# Fitting a minibinder to a bacterial MABP domain-containing protein

This site on a bacterial MABP domain-containing protein poses a mixed chemical problem. It is mostly loops, with nonpolar side chains lying among charges and backbone groups, so a binder has to cover greasy surface without stranding polar atoms away from water.

The target sequence: MATPIQQLTNQVDDNPGPKYQPPWDFLPVDTNTGVGGKYIYIGYISGDSNPVTSINFVAYSQAQANPPSGWSWTGQDLKQGAGGKFIYMIWKNGEPGKQPISALQLLVTNQPSPPYIAGYEAINQDLNQGAGGPYIWPYYSTTVQMQAKAEAILVKE

The starting 94-residue minibinder: MRKVILYLAVYDKEGNGPFYDSVEFEFEDKKSGIKKANEKLKKVIKEFFKKFGVDKVDFDDLSKVDTGDYIFKINLYVFDSDGNLLQISPAYLN

In silico complex, binder last:
Amino acid sequence: MATPIQQLTNQVDDNPGPKYQPPWDFLPVDTNTGVGGKYIYIGYISGDSNPVTSINFVAYSQAQANPPSGWSWTGQDLKQGAGGKFIYMIWKNGEPGKQPISALQLLVTNQPSPPYIAGYEAINQDLNQGAGGPYIWPYYSTTVQMQAKAEAILVKE
Amino acid sequence: MRKVILYLAVYDKEGNGPFYDSVEFEFEDKKSGIKKANEKLKKVIKEFFKKFGVDKVDFDDLSKVDTGDYIFKINLYVFDSDGNLLQISPAYLN
Repeated sequence: MATPIQQLTNQVDDNPGPKYQPPWDFLPVDTNTGVGGKYIYIGYISGDSNPVTSINFVAYSQAQANPPSGWSWTGQDLKQGAGGKFIYMIWKNGEPGKQPISALQLLVTNQPSPPYIAGYEAINQDLNQGAGGPYIWPYYSTTVQMQAKAEAILVKE
Repeated sequence: MRKVILYLAVYDKEGNGPFYDSVEFEFEDKKSGIKKANEKLKKVIKEFFKKFGVDKVDFDDLSKVDTGDYIFKINLYVFDSDGNLLQISPAYLN
């Protein structure tokens, strides 16, 4: 069974990253890709202790002081310094009857709707909404595992 | 044509860095295209590793690579001609 994600965070910096920050691992995609502003990355810790069971991204016309009721967040605007919407990652842990989320991915693309990714569910929120860059689509999975041991980094037939 | 996006990052173990790079290219969806894509990927990865003093890369077993005082993060994304993501291949070496 895929190891769940148990914690989520953001890393923000003036320089390209993500910077090494144990025990966190980070997705390689800057949420401000193509639009300037701060370099902002989504980080995670995998583990079985209080698994993440829901992830969403929500966009607002103005900065928010609190997450939606019942959701966790870091409070980090994923567009800091770039313009466009204020966009936040939100999540829940340990929801009864829900499958643990084991993977999260970001896809930079010119496609105005999230393309299909086997094993993943798209979250229909462009992380560059209103900012004028490429589309950045989030995806989660309950079956694919983050951070597999490196076996091969080559195109499969 | 299928497409590759390769993300490359290197950190020292004190967290300094990263040196960050990405490479994107298209290739033909057939055996000869896949072979050419893989030769290009190997060349790019070898050149990236060499910048940080890593002269030997075992593409059959990346865990054998001596990364010295560095941590390498590599993510390969492969798309079909319609833009659907076919493959995500993460690698983390330290």

All complexes here are modelled, and the binding outcomes drawn from them are predictions, not measurements. Each mutant is built on, and compared with, the best design so far, called the baseline.

## The loops and the fourth strand

D82N is predicted to be tolerated, with no real gain, and is not kept. This binder loop position hydrogen bonds to target Gln111 through its backbone, which Asn does just as Asp does.

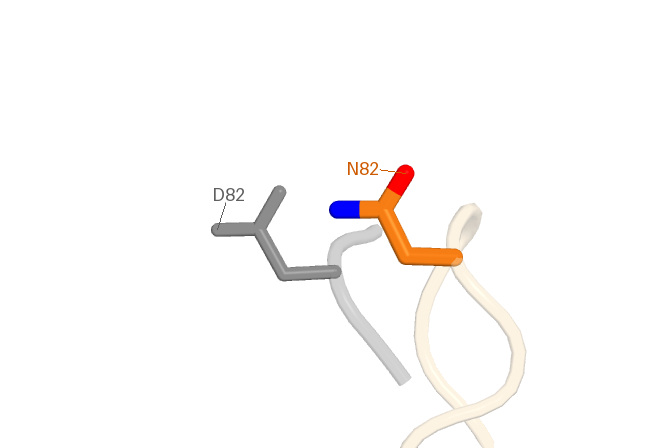
The D82N site, with no target residue near enough to draw; close-ups show old side chains in gray, new ones in orange and target residues in blue. The close-ups each come from a single predicted structure, whose polar contacts are dashed; the discussion ignores those that don't recur across predictions.

With D55K and P90E, predicted binding is greatly improved, and this mutant becomes the baseline. Binder loop position 55 has no lasting target contact in either form. In the fourth strand, Pro90 grazes target Ala148, whereas Glu90 lies near the like-charged target Asp25. Binder Tyr20 gains packing against target Pro16, while contacts with target Ala150 are lost. These changes do not explain so large a gain, and neither substitution can be credited alone.

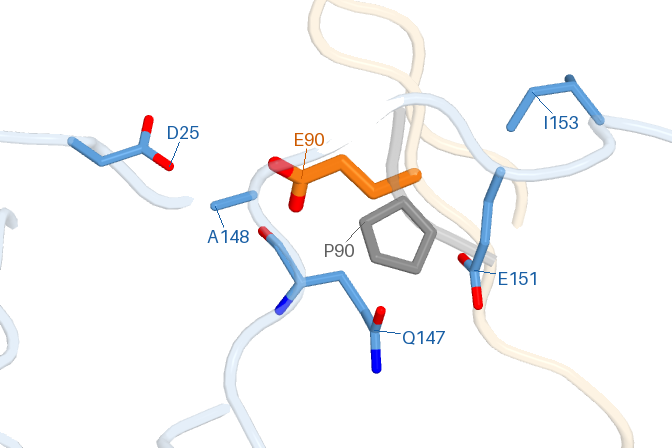
P90E beside target Asp25, Gln147, Ala148, Glu151 and Ile153.

K13W makes predicted affinity much lower. Both side chains only brush target Tyr20 from this binder loop, so the indole adds little packing. Meanwhile, the backbone of binder Gly17 loses its hydrogen bond to target Lys19, and binder Tyr77 leaves target Pro28. The bulky ring may unsettle the loop.

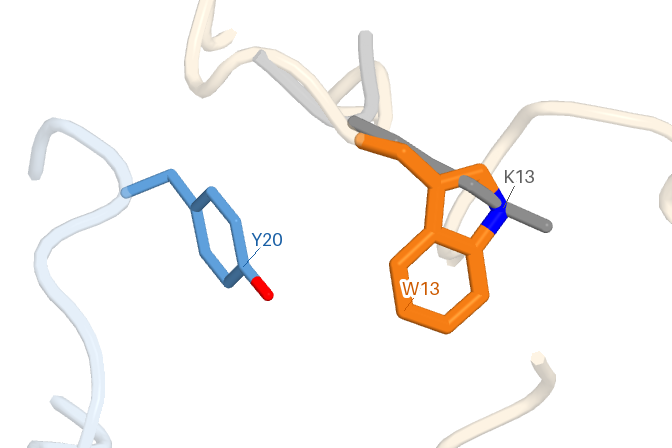
K13W next to target Tyr20.

## The first two strands and the periphery

Combining L6I, Y11W and D21E is predicted to be advantageous, and all three are carried forward. In the binder's first strand, Trp11 keeps the hydrogen bond to the backbone of target Pro18, while its packing shifts from target Lys19 and Tyr20 to Pro18 and Tyr20. An indole offers both a donor and a broad face, which plausibly suits this loop. Binder position 6 still only skims target Ile153, and position 21, in the second strand, stays off the target. The three effects cannot be separated.

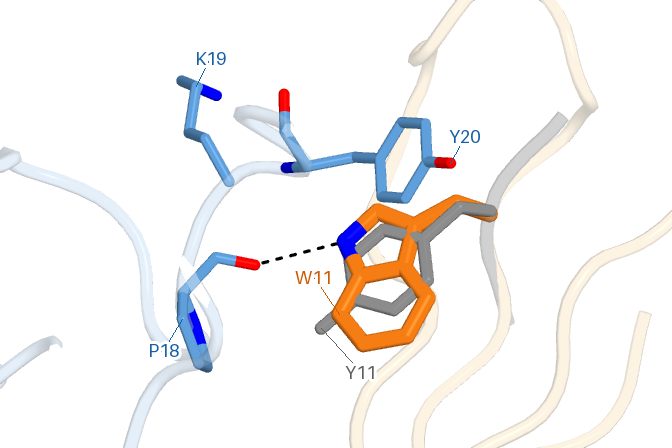
Y11W with target Pro18, Lys19 and Tyr20.

After D60S, predicted binding is essentially unchanged, so the baseline stays. Neither Asp nor Ser at this binder loop position engages the target consistently.

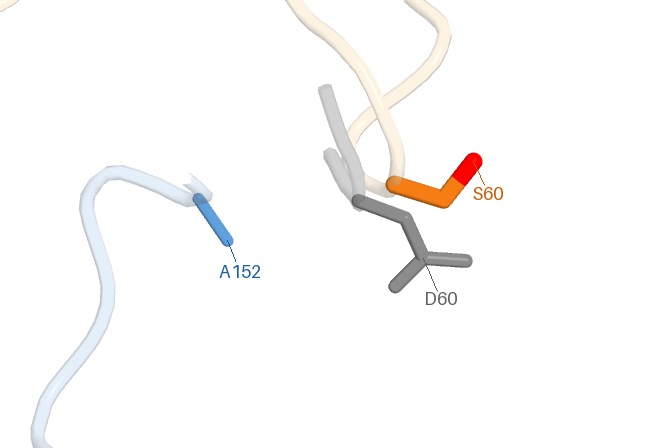
D60S and target Ala152.

Y20K is predicted to be severely damaging. The binder's Tyr20, in the second strand, lies against target Pro16, Gly17 and Pro18 and hydrogen bonds to the backbone of target Pro28. Lys replaces all this with a hydrogen bond to the backbone of target Gly17. A flat ring probably covers this proline-rich surface in a way that a flexible, charged chain cannot.

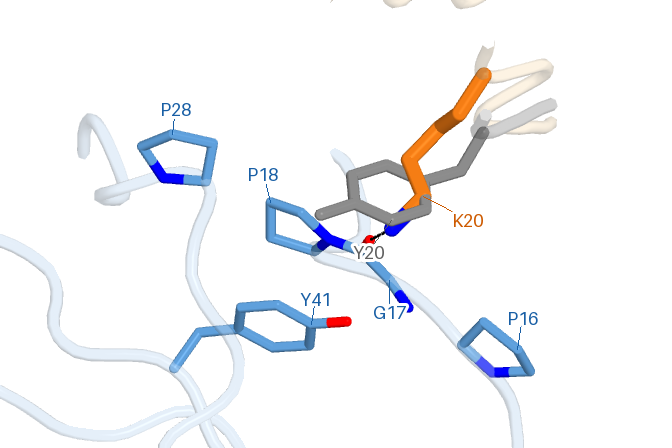
Y20K among target Pro16, Gly17, Pro18, Pro28 and Tyr41.

## The helix and the loop after the third strand

For F27V, K31L and E90H together, predicted binding is much weaker. Shrinking Phe27 in the binder's second strand removes its packing against target Val155. New contacts do form: helix residue Leu31 rests on target Glu157, which Lys only grazed, and His90 trades the proximity to target Asp25 for hydrogen bonds with target Gln145 and Glu151. However, binder Tyr20 loses target Pro16 and Gly17. Lost aromatic packing may outweigh the additions.

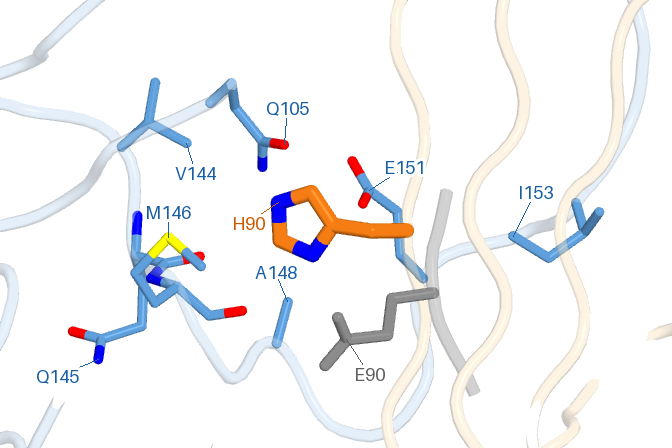
E90H with nearby target residues, including Gln145, Met146 and Glu151.

Pairing G83I with L85R sharply reduces predicted binding. In this binder loop, Leu85 nestles against target Leu107 and Ile117 and makes a backbone-to-backbone hydrogen bond with target Tyr116. Arg85 gives these up and scarcely reaches target Glu157, while Ile83 loses glycine's light touch on target Gln111 and Pro115. A charge probably suits the nonpolar patch poorly, though replacing glycine could also distort the loop.

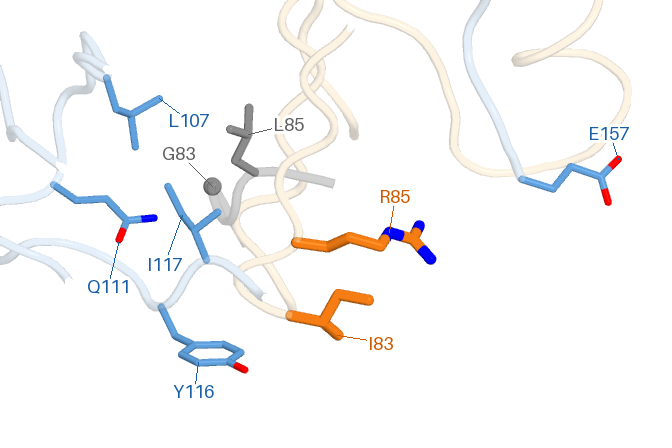
L85R and G83I with target Leu107, Gln111, Tyr116, Ile117 and Glu157.

## The third strand and its neighbors

N75W gives higher predicted affinity and joins the baseline. Both Asn and Trp at this third-strand position contact target Pro28, but the indole presumably covers the proline ring better. Binder Tyr77 also gains packing against target Gln105. The improvement comes despite losses elsewhere, including the hydrogen bond from binder Lys73 to the backbone of target Phe26.

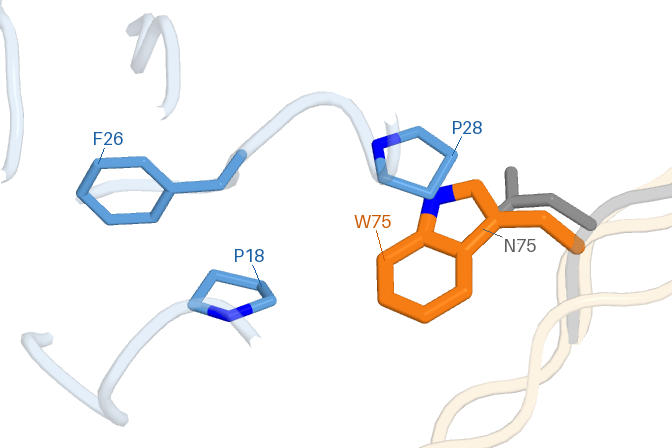
N75W alongside target Pro18, Phe26 and Pro28.

The mutant carrying L76N, V78Q and L85D has far weaker predicted binding. In the baseline, binder Leu76 and Val78 cover target Ile153, Leu154 and Val155. Both new amides hydrogen bond to the backbone of target Ile153 and retain some packing, but position 76 loses target Leu154. Binder Asp85 loses all of leucine's contacts. The new bonds apparently do not repay the cost of burying polar groups and shedding nonpolar contact. Both charges tried at position 85 detach it from its patch, although neither is tested alone.

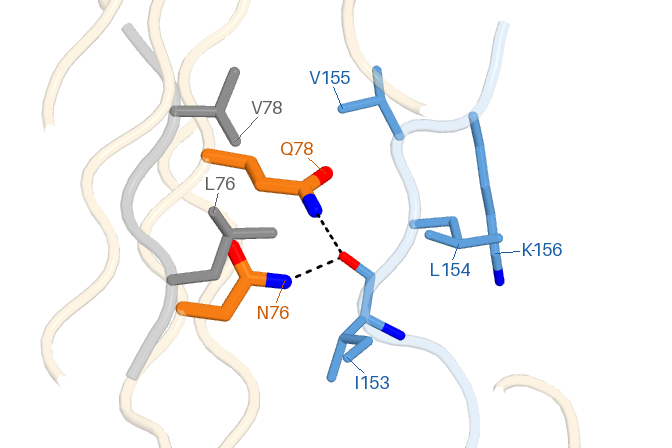
L76N and V78Q facing target Ile153, Leu154, Val155 and Lys156.

Together, D61R, K73V and L76F are predicted to be highly damaging. Binder Val73 cannot make lysine's salt bridge to target Asp25. Phe76 adds target Val155 to leucine's contacts, and loop position 61, previously unengaged, forms a backbone hydrogen bond with target Glu151. Yet binder Ile45 and Ile74 both lose target Ile153. The missing salt bridge, crowding by the larger ring, or both could be responsible.

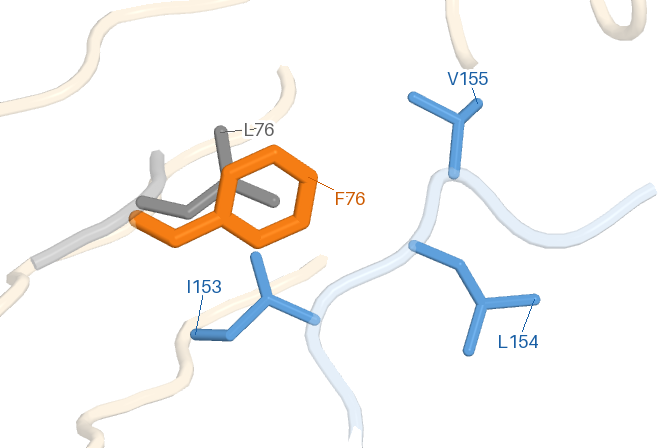
L76F against target Ile153, Leu154 and Val155.

With P18V, N38D and I74E, predicted affinity is lower. The binder's loop residue Pro18 sits against target Gly17, Pro18 and Lys19, whereas Val has no persistent contact. In the helix, Asp38 keeps target Leu154 but loses both the packing against target Val155 and the hydrogen bond to its backbone, perhaps because Asp lacks the amide donor of Asn. Binder Glu74 hardly meets target Ile153, which Ile74 covered. Any of these losses could contribute.

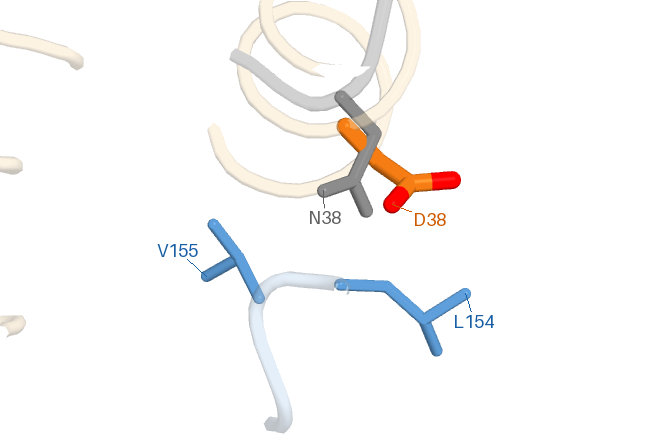
N38D near target Leu154 and Val155.

## Around the third and fourth strands

F27Y, D82I and E90D in combination reduce predicted binding. Binder Tyr27 still contacts target Val155, and Ile82 keeps the backbone hydrogen bond to target Gln111. Glu90 touches the target only lightly in this baseline. The shorter Asp90 gains packing and a backbone hydrogen bond with target Gln147, but sits near target Asp25 and Glu151. Repulsion is possible, although Glu90 earlier lay near Asp25 in an improved mutant. It may matter as much that binder Ile34 and Val78 both lose target Val155.

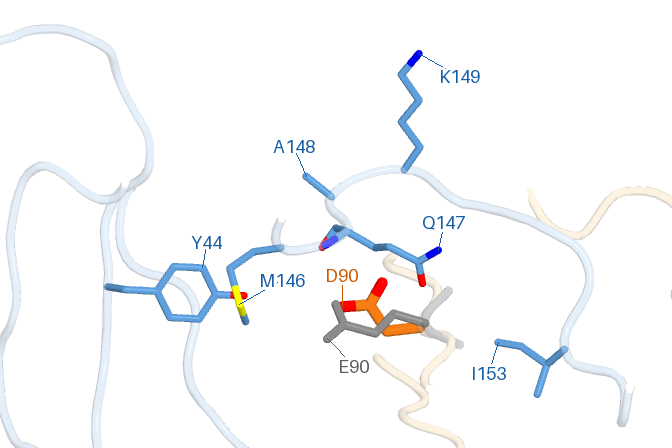
E90D amid target Tyr44, Met146, Gln147, Ala148, Lys149 and Ile153.

Y77Q with I88R leaves predicted binding much weaker. Binder Tyr77 spans target Pro28, Gln105 and Leu107 and hydrogen bonds to Gln105. Gln keeps that bond but none of the packing. In the fourth strand, Arg88 contacts target Met146 in place of isoleucine's partner, Gln105. The hydrogen bond alone seems insufficient without the surrounding nonpolar cover.

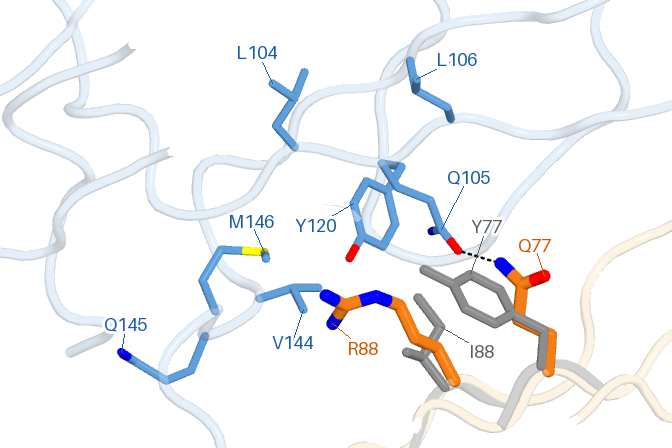
I88R and Y77Q with target residues including Gln105, Tyr120 and Met146.

Y77F plus N84M is predicted to be damaging. Lacking the hydroxyl, binder Phe77 keeps only target Pro28. In the binder loop, Met84 lies against target Pro115 and Tyr116 but forfeits asparagine's hydrogen bond to the Tyr116 backbone. Neighboring Leu85 also loses target Leu107 and its own backbone bond to Tyr116. The two polar groups may help position the packing around them, though their roles are not isolated.

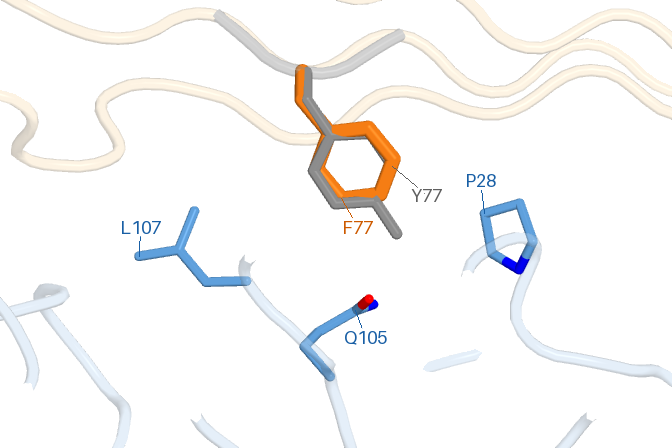
Y77F with target Pro28, Gln105 and Leu107.

## The interface as a whole

The best design is the baseline established by N75W. It carries L6I, Y11W, D21E, D55K, N75W and P90E, and has a confidently modelled interface and much stronger predicted binding than the start.

Its sequence: MRKVIIYLAVWDKEGNGPFYESVEFEFEDKKSGIKKANEKLKKVIKEFFKKFGVKKVDFDDLSKVDTGDYIFKIWLYVFDSDGNLLQISEAYLN

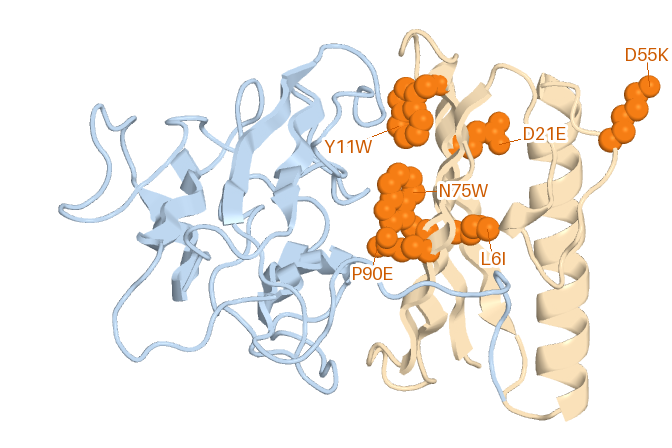
The final complex, with the target in pale blue, the binder in pale orange and side chains that differ from the start as orange spheres.

The predictions favor aromatic side chains against the target's prolines. Single substitutions support binder Tyr20 and Trp75, while combined ones point to Trp11 and to Tyr77, whose hydroxyl can bond to target Gln105. Along target Ile153 to Val155, they favor nonpolar cover from binder Phe27, Ile34, Ile45, Ile74, Leu76 and Val78, with Asn38 bonding to the backbone. Binder Leu85 appears to suit target Leu107 and Ile117, with Asn84 bonding beside it and Lys73 pairing with target Asp25. Binder Lys55 and Glu90 are favored as a pair, for unclear reasons.

The models argue against a bulky ring at binder position 13, charges at packing positions 20, 74, 85 and 88, and trading established nonpolar contact for extra hydrogen bonds.